# Shaping an antibody interface against a peptidylprolyl isomerase

Target, a eukaryotic peptidylprolyl isomerase: MGVTVKSQQPGDGSTYPKPGDKVTMHYTGTLENGKKFDSSVDRGQPFAVTIGVGQVIKGWDEGVPQMSLGEKAKLTISGDYAYGDRGYPGLIPPNATLIFDVHLLSVNVRSTRQALNIADSTGKEGCLDCSNG

Starting antibody Fv: VH: QVQLVQSGAEVKKPGSSVKVSCKASGYTFSDYNIHWVRQAPGQGLEWMGEIYPGDGSTDYNQRFKGRVTITADESTSTAYMELSSLRSEDTAVYYCARPPEENKFIIGIWGQGTLVTVSS VL: DIVMTQTPLSLSVTPGQPASISCRSSQSIERRGPHTPLHWYLQKPGQSPQLLIYEVSNRASGVPDRFSGSGSGTDFTLKISRVEAEDVGVYYCMQRLQLPFTFGQGTKLEIK

Co-folded model of the target and the binder:
């Protein structure tokens, strides 16, 4: 049924990722039975990604924007928002519910758009940064 | 340190079976899949199958269906690959491999390989 | 089965010069969560394969930064910015998207 975000430690309460933002996080993913299948903590390197644009599972794209900067949360993600009916052979069964412990470490703002500030002052209609893409 | 040490080379007749062992050390054996990959002389790599020793579940390349059996013995931290009904084209080096600790989504740590020669 | 096709099958390179190896898959190698299951291995003469690049573009531990990977969909590339003598061997791409997992046929790199 999608993603449930249960806060474990609050963040700043004001800085929330938006689609297209670059975020970094630490995460540990487990199956419902507790089997760990993935962890950035085990790699010793935070995971960086552009959120909200389909570069990660749907449960992250919808769940991580509900977290503010610095927050630790548990994300419970249904199979259809995760790896689906194919799973990931040898690691994640078909339609498996996944549980992620997530710590949101950074959120990039659209500094190029803010630094330019051209949409409202240049007269370009509705296309501040007309990147097609 | 993580190691996978395989049994020694074997010479087999067509129609017989071979069982290659892969002894694991330096980690919790039940936590990581063991893959089997073979390489015929002068040829590329061919994935044969895998086992998760924690629950014994397996996946096989259907090309070997009915001929390959992969097992694991937790008490000895050893995985086995048995190939039956051997043919001359089964002559190959057989490798076991596992994921690195930090990323279970890849195959990264390899045994030394076991040459199996099938000849009459 | 997903067929992985490498080109060229053989390279002979003067030390210090770049090299590029292409891997084309018969089906799109789609992202599965944060993982894109396309990997590169190097097998040096007389050795077991070793992981070189995982998930398209990530260098494995200990791999020099002269190695890089890129690509998406069905087209993937391994580049070596400056070939060194220690780089000789056979390079394989590999997909882990679906069973059976499959390798390309290999690209042999030699020094001129």
């Amino acid at each position: 049924m999608g993603v449930t975000v249960k806060s474990q430690q609050p963040g700043d309460g004001s800085t929330y990722p938006k689609p297209g933002d670059k975020v970094t996080m630490h995460y540990t993913g487990t199956l419902e039975n507790g089997k760990k299948f993935d962890s950035s903590v085990d790699r010793g390197q935070p995971f960086a990604v552009t959120i909200g644009v389909g570069q990660v599972i749907k449960g992250w794209d919808e769940g991580v924007p509900q977290m503010s900067l610095g927050e630790k949360a548990k994300l419970t993600i249904s199979g259809d928002y995760a790896y689906g009916d194919r799973g990931y052979p040898g690691l994640i069964p078909p339609n498996a519910t996944l549980i992620f412990d997530v710590h949101l470490l950074s959120v990039n703002v659209r500094s190029t758009r803010q630094a330019l500030n051209i949409a409202d002052s240049t007269g370009k209609e509705g296309c501040l940064d007309c990147s097609n893409g | 340190q993580v190691q996978l040490v395989q049994s020694g080379a074997e010479v087999k007749k067509p129609g017989s079976s071979v069982k290659v062992s892969c002894k694991a050390s330096g980690y919790t054996f039940s936590d990581y899949n063991i893959h089997w990959v073979r390489q015929a002389p002068g040829q590329g790599l061919e994935w044969m199958g895998e086992i998760y020793p924690g629950d014994g579940s397996t996946d096989y390349n259907q090309r070997f269906k009915g001929r390959v059996t992969i097992t694991a013995d937790e008490s000895t931290s050893t995985a086995y690959m048995e190939l039956s009904s051997l043919r001359s084209e089964d002559t190959a080096v057989y490798y076991c491999a596992r994921p690195p600790e930090e990323n279970k989504f890849i195959i990264g740590i390899w045994g030394q390989g076991t040459l199996v020669t099938v000849s009459s | 089965d997903i067929v992985m096709t490498q080109t060229p099958l053989s390279l002979s390179v003067t030390p210090g010069q770049p090299a590029s190896i292409s891997c084309r898959s018969s089906q799109s190698i789609e992202r599965r969560g944060p993982h894109t299951p396309l990997h590169w291995y190097l097998q040096k003469p007389g050795q077991s394969p070793q992981l070189l690049i995982y998930e398209v573009s990530n260098r494995a531990s200990g791999v020099p930064d002269r190695f890089s990977g890129s690509g998406s969909g069905t087209d993937f590339t391994l580049k070596i910015s400056r070939v060194e003598a220690e780089d000789v061997g056979v390079y394989y791409c590999m997909q882990r998207l679906q069973l059976p997992f499959t390798f390309g046929q290999g690209t042999k790199l030699e020094i001129k």

The site combines strand residues F37, D38 and F47, helical R43 and Y83, and loops at K35–K36, G54–I57 and R86–I92. Antibody residues are marked HC (heavy chain) or LC (light chain) and numbered sequentially along each chain; unmarked residues are the target's. All structures and binding outcomes here are predictions of interface quality, untested by experiment.

Each step mutates the baseline, the best design so far, and only improvements are carried forward.

## Around F37 and P89

Step 1. LC R96 lies against Y88 and hydrogen-bonds to the P89 backbone. What does LC R96V do?

Result: It is predicted to weaken binding greatly, leaving no reliable pose. Valine probably lacks the necessary reach, and its side chain cannot donate that hydrogen bond.

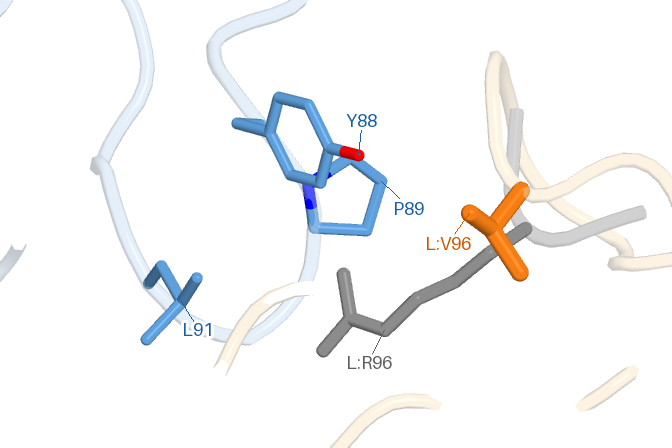
LC R96V near Y88, P89 and L91, with the old side chain gray, the new one orange and target residues blue. These views use one predicted model apiece and draw its polar contacts as dashes; the description keeps to bonds found in a majority of the models.

Step 2. HC K104 hydrogen-bonds to the K36 backbone and rests on F37 and L91. How does HC K104L fare?

Result: It is predicted to strengthen binding and joins the baseline. Leucine loses the hydrogen bond but keeps both packing partners, suggesting that this greasy patch prefers an uncharged hydrocarbon.

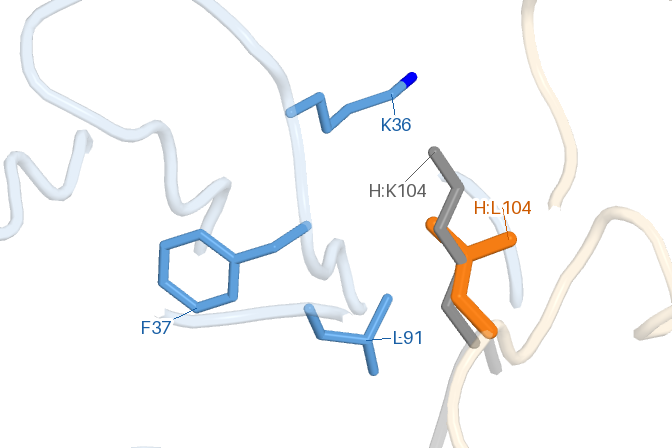
HC K104L beside K36, F37 and L91.

Step 3. HC Y52 leans on K35, while LC R96 meets Y88 and P89. What if we combine HC Y52R with LC R96G?

Result: The design is far less likely to bind, by the model, and cannot be placed convincingly. Losing LC R96 may suffice, although an arginine near K35 could add repulsion.

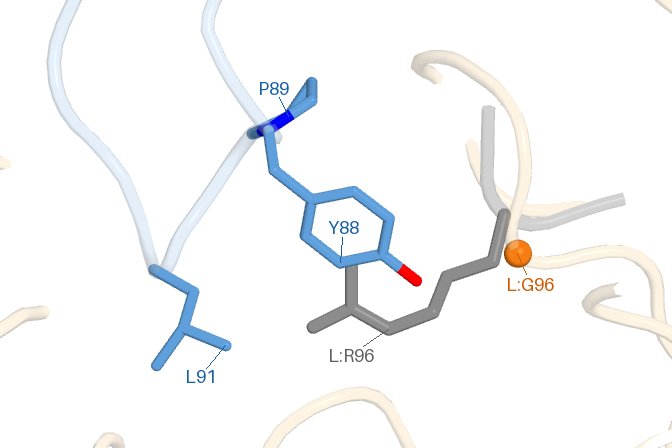
LC R96G beside Y88, P89 and L91.

## CDR-L1 and the CDR3 loops

Step 4. LC R31 touches Y83 and Y88 near R86 and hydrogen-bonds to the G87 backbone. LC G33 pairs backbones with Q55, and LC R96 still holds Y88 and P89. What follows from LC R31I, LC G33H and LC R96S?

Result: Predicted binding weakens sharply, with no dependable pose. This again fits a need for LC R96, but the other mutations cannot be judged separately.

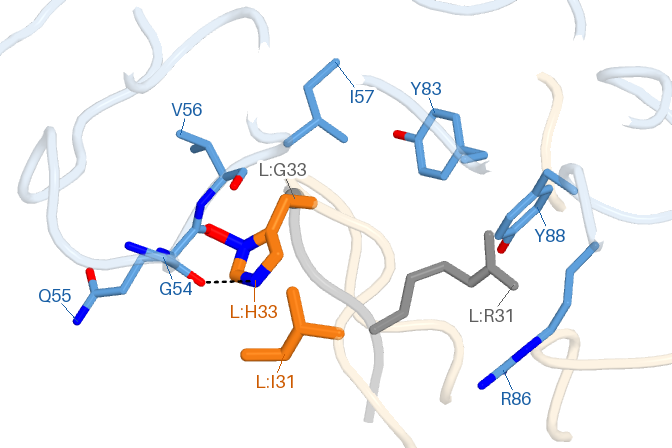
LC G33H and LC R31I amid G54–I57, Y83, R86 and Y88.

Step 5. In the baseline, LC R32 touches G54 and V56, and LC G33 makes its backbone bond to Q55. Do LC R32Y and LC G33L help or hurt?

Result: The pair is predicted to strengthen binding, and both are kept. Tyrosine settles against V56, I57 and Y83; leucine covers F47 and Q55 while preserving the backbone bond. Burying more nonpolar surface is the likely benefit, though neither mutation is tested alone.

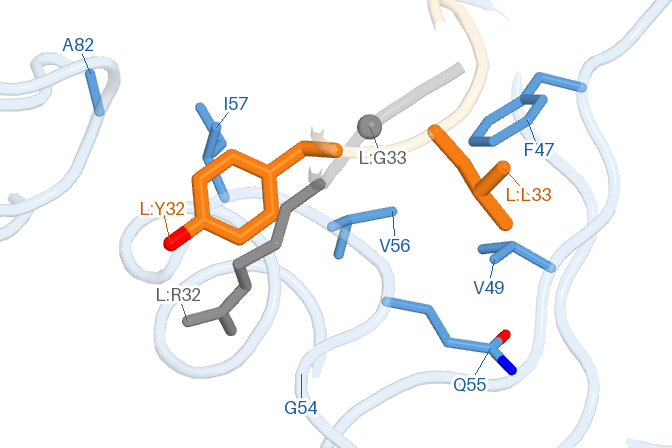
LC R32Y and LC G33L near F47, Q55, V56 and I57.

Step 6. HC N33 hydrogen-bonds to the G90 backbone, HC L104 covers F37 and L91, and LC Y32 meets V56, I57 and Y83. What about HC N33H, HC L104P and LC Y32I?

Result: Binding becomes much less likely, by the model. No trustworthy pose emerges, so contacts cannot tell us which mutation is responsible.

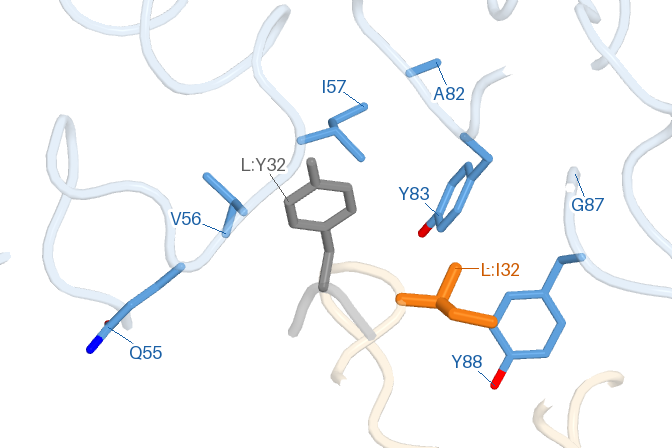
LC Y32I, overlaid on the earlier pose, near V56, I57 and Y83.

Step 7. Starting from those same contacts at HC L104 and LC Y32, what do HC L104P and LC Y32R do?

Result: They are predicted to weaken binding substantially. Proline keeps F37 but loses L91, and arginine trades tyrosine's packing for a hydrogen bond to the G54 backbone. LC R31 also loses G87 and Y88. Reduced packing by both chains plausibly explains the drop.

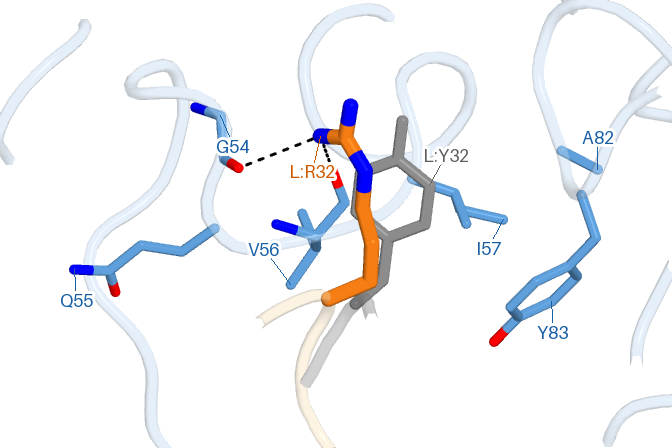
LC Y32R beside G54, V56, I57 and Y83.

Step 8. LC R31 engages Y83, G87 and Y88, LC Y32 touches V56, I57 and Y83, and LC P34 sits on F47. How do LC R31M, LC Y32V and LC P34F compare?

Result: Modelled binding is far weaker. Phenylalanine adds Q55 and V56, but methionine finds no stable partner and valine shifts to Y83 and Y88. LC L33 leaves Q55 and gains F37 and Y83, while HC F105 loses F37. The new contacts apparently cannot make up for the loop's lost anchors.

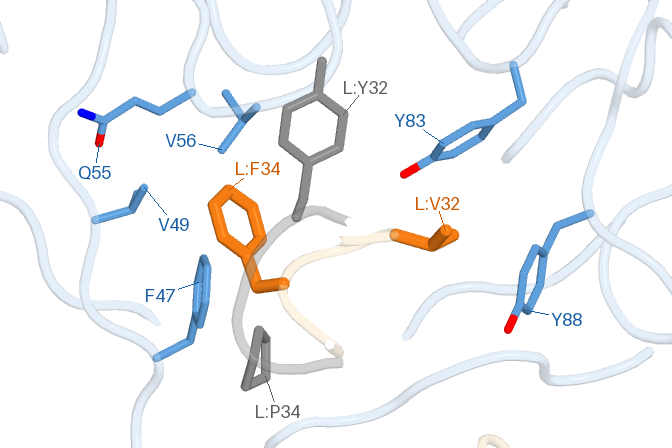
LC Y32V and LC P34F near F47, V56, Y83 and Y88, with the old binder overlaid on the new pose.

Step 9. LC L33 contacts F47 and Q55, and LC R96 contacts Y88 and P89. What happens with LC L33I and LC R96E?

Result: The model makes this design much less likely to bind and finds no convincing placement. Reversing the charge and removing the hydrogen-bond donor at LC 96 is the likelier cause; isoleucine's own effect is unknown.

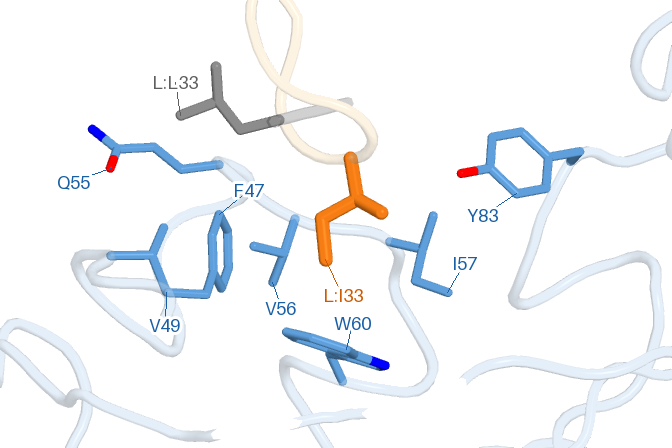
LC L33I near F47, V49, Q55 and V56.

Step 10. HC L104 rests on F37 and L91, and LC L33 on F47 and Q55. Where do HC L104T and LC L33Q take us?

Result: Predicted binding weakens greatly. Threonine hydrogen-bonds to the F37 backbone but gives up leucine's packing, while glutamine retains the existing contacts. Polar groups may be costly on these nonpolar patches, though the two effects are not separated.

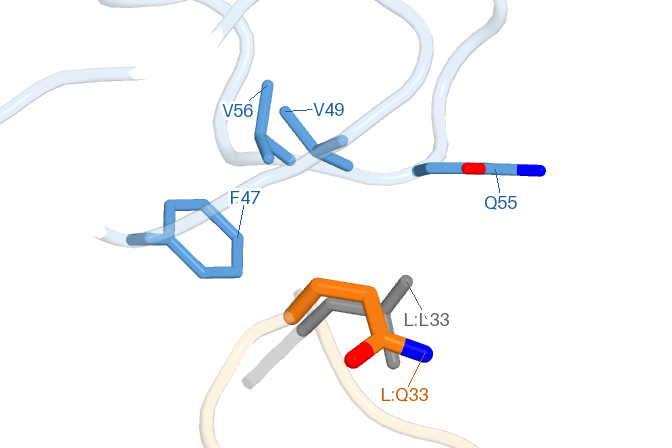
LC L33Q beside F47, V49, Q55 and V56.

Step 11. HC L104 touches F37 and L91, HC F105 spans F37, D38, Y88 and L91, and LC L99 meets P89. What comes of HC L104F, HC F105L and LC L99F?

Result: The swaps are predicted to weaken binding severely. Both new phenylalanines keep their positions' partners, and HC F104 adds K36, but HC L105 loses F37 and D38. LC H35 and LC R96 also lose Y88. Shape seems to matter here as well as hydrophobicity.

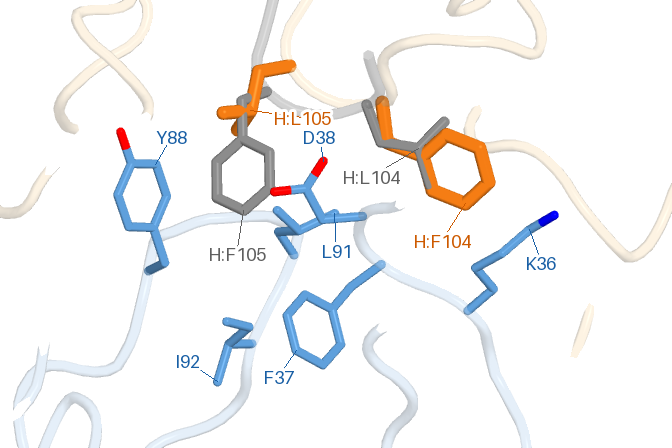
HC F105L and HC L104F among K36, F37, D38, Y88 and L91.

## Around R86, K35, R43 and G90

Step 12. LC Q98 only grazes R86 and P89. What does LC Q98E change?

Result: Predicted binding is essentially unchanged, so the baseline stays. Glutamate merely brushes P89 and forms no salt bridge, which probably explains the indifference.

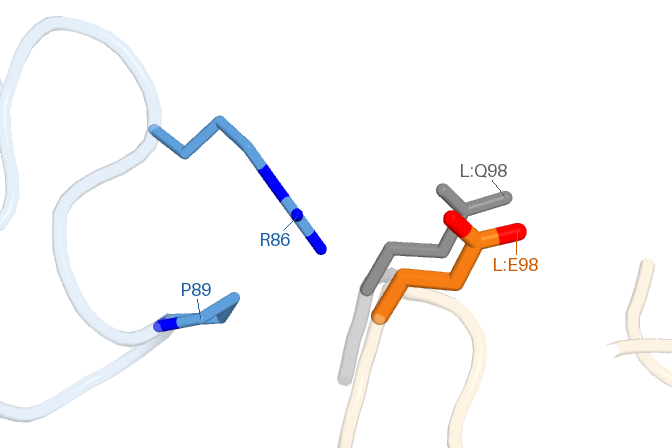
LC Q98E near R86 and P89.

Step 13. HC Y52 lies against K35, LC L97 against R86, and LC Q98 skims R86 and P89. What do you expect from HC Y52D, LC L97S and LC Q98E?

Result: This design is more likely to bind, by the model, and becomes the baseline. Aspartate forms a salt bridge with K35, while R86 gains a hydrogen bond with serine and a salt bridge with glutamate. LC R96 shifts its packing from Y88 to L91. Perhaps the smaller serine lets glutamate reach R86, but the gain belongs to the combination.

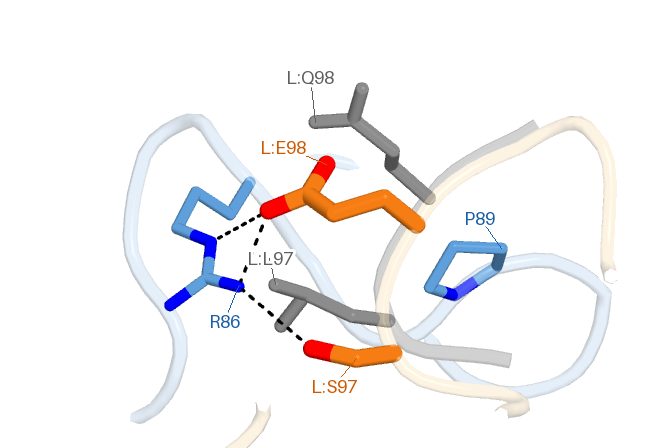
LC L97S and LC Q98E beside R86 and P89.

Step 14. HC D59 lightly brushes P89 and G90, and HC E102 rests against R43. How do HC D59G and HC E102D perform?

Result: Modelled binding holds about level, and neither is kept. Glycine makes no lasting contact; aspartate stays against R43 and adds a hydrogen bond through its backbone. Losing a marginal contact while conserving the acid near R43 probably changes little.

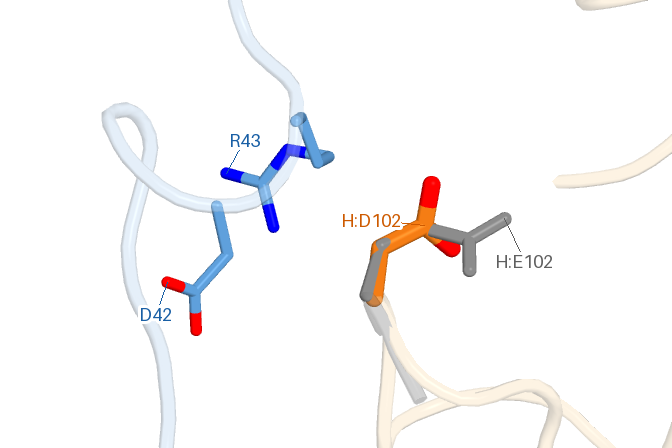
HC E102D beside D42 and R43.

Step 15. HC N33 bonds to the G90 backbone, HC N103 hardly reaches R43, and LC F101 sits on P89. What is the effect of HC N33Q, HC N103Y and LC F101Y?

Result: They are predicted to weaken binding considerably. Yet HC Q33 keeps its bond and adds L91, HC Y103 meets R43, and LC Y101 adds a hydrogen bond to the P89 backbone. These gains do not explain the decline. Elsewhere, LC H35 loses its D38 packing and its backbone bond to Y88, so the added bulk may disturb the fit.

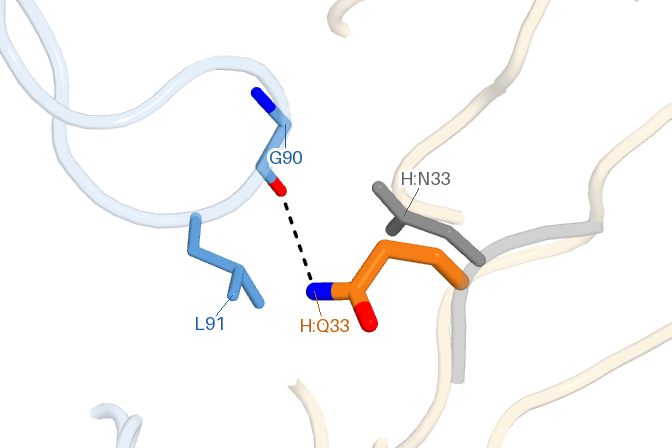
HC N33Q beside G90 and L91.

## The whole interface

The best design comes from step 13 and carries HC Y52D, HC K104L, LC R32Y, LC G33L, LC L97S and LC Q98E. By the model, it is far more likely to bind than the start, and its interface is confidently predicted.

Final sequence: VH: QVQLVQSGAEVKKPGSSVKVSCKASGYTFSDYNIHWVRQAPGQGLEWMGEIDPGDGSTDYNQRFKGRVTITADESTSTAYMELSSLRSEDTAVYYCARPPEENLFIIGIWGQGTLVTVSS VL: DIVMTQTPLSLSVTPGQPASISCRSSQSIERYLPHTPLHWYLQKPGQSPQLLIYEVSNRASGVPDRFSGSGSGTDFTLKISRVEAEDVGVYYCMQRSELPFTFGQGTKLEIK

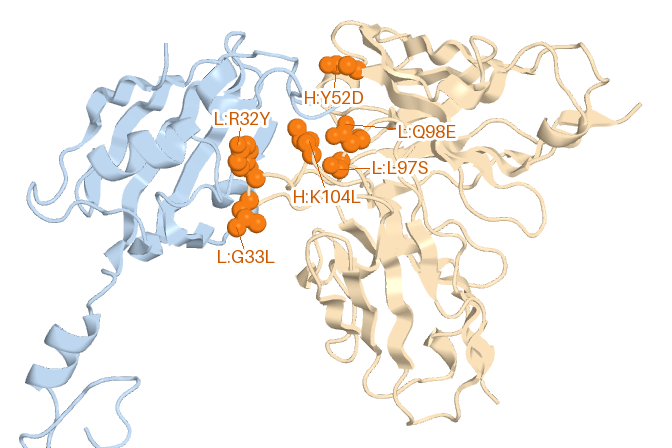
The final complex, with the target pale blue, the binder pale orange and side chains that differ from the start as orange spheres.

What does this target want? The predictions favor nonpolar side chains shaped to its hydrophobic patches: leucine at HC 104 and phenylalanine at HC 105 over F37 and L91, tyrosine at LC 32 against V56, I57 and Y83, and leucine at LC 33 on F47. Facing K35 and R86, they favor acids at HC 52 and LC 98 together with a small hydrogen-bonding residue at LC 97.

They also favor keeping the contacts along G87–G90 made by LC R31, LC H35, HC N33 and especially LC R96, the only one of these tested alone. They argue against replacing that arginine and, less certainly because the mutations come in groups, against proline or threonine at HC 104, a smaller side chain at HC 105, losing the aromatic ring at LC 32, and adding bulk at the expense of existing contacts.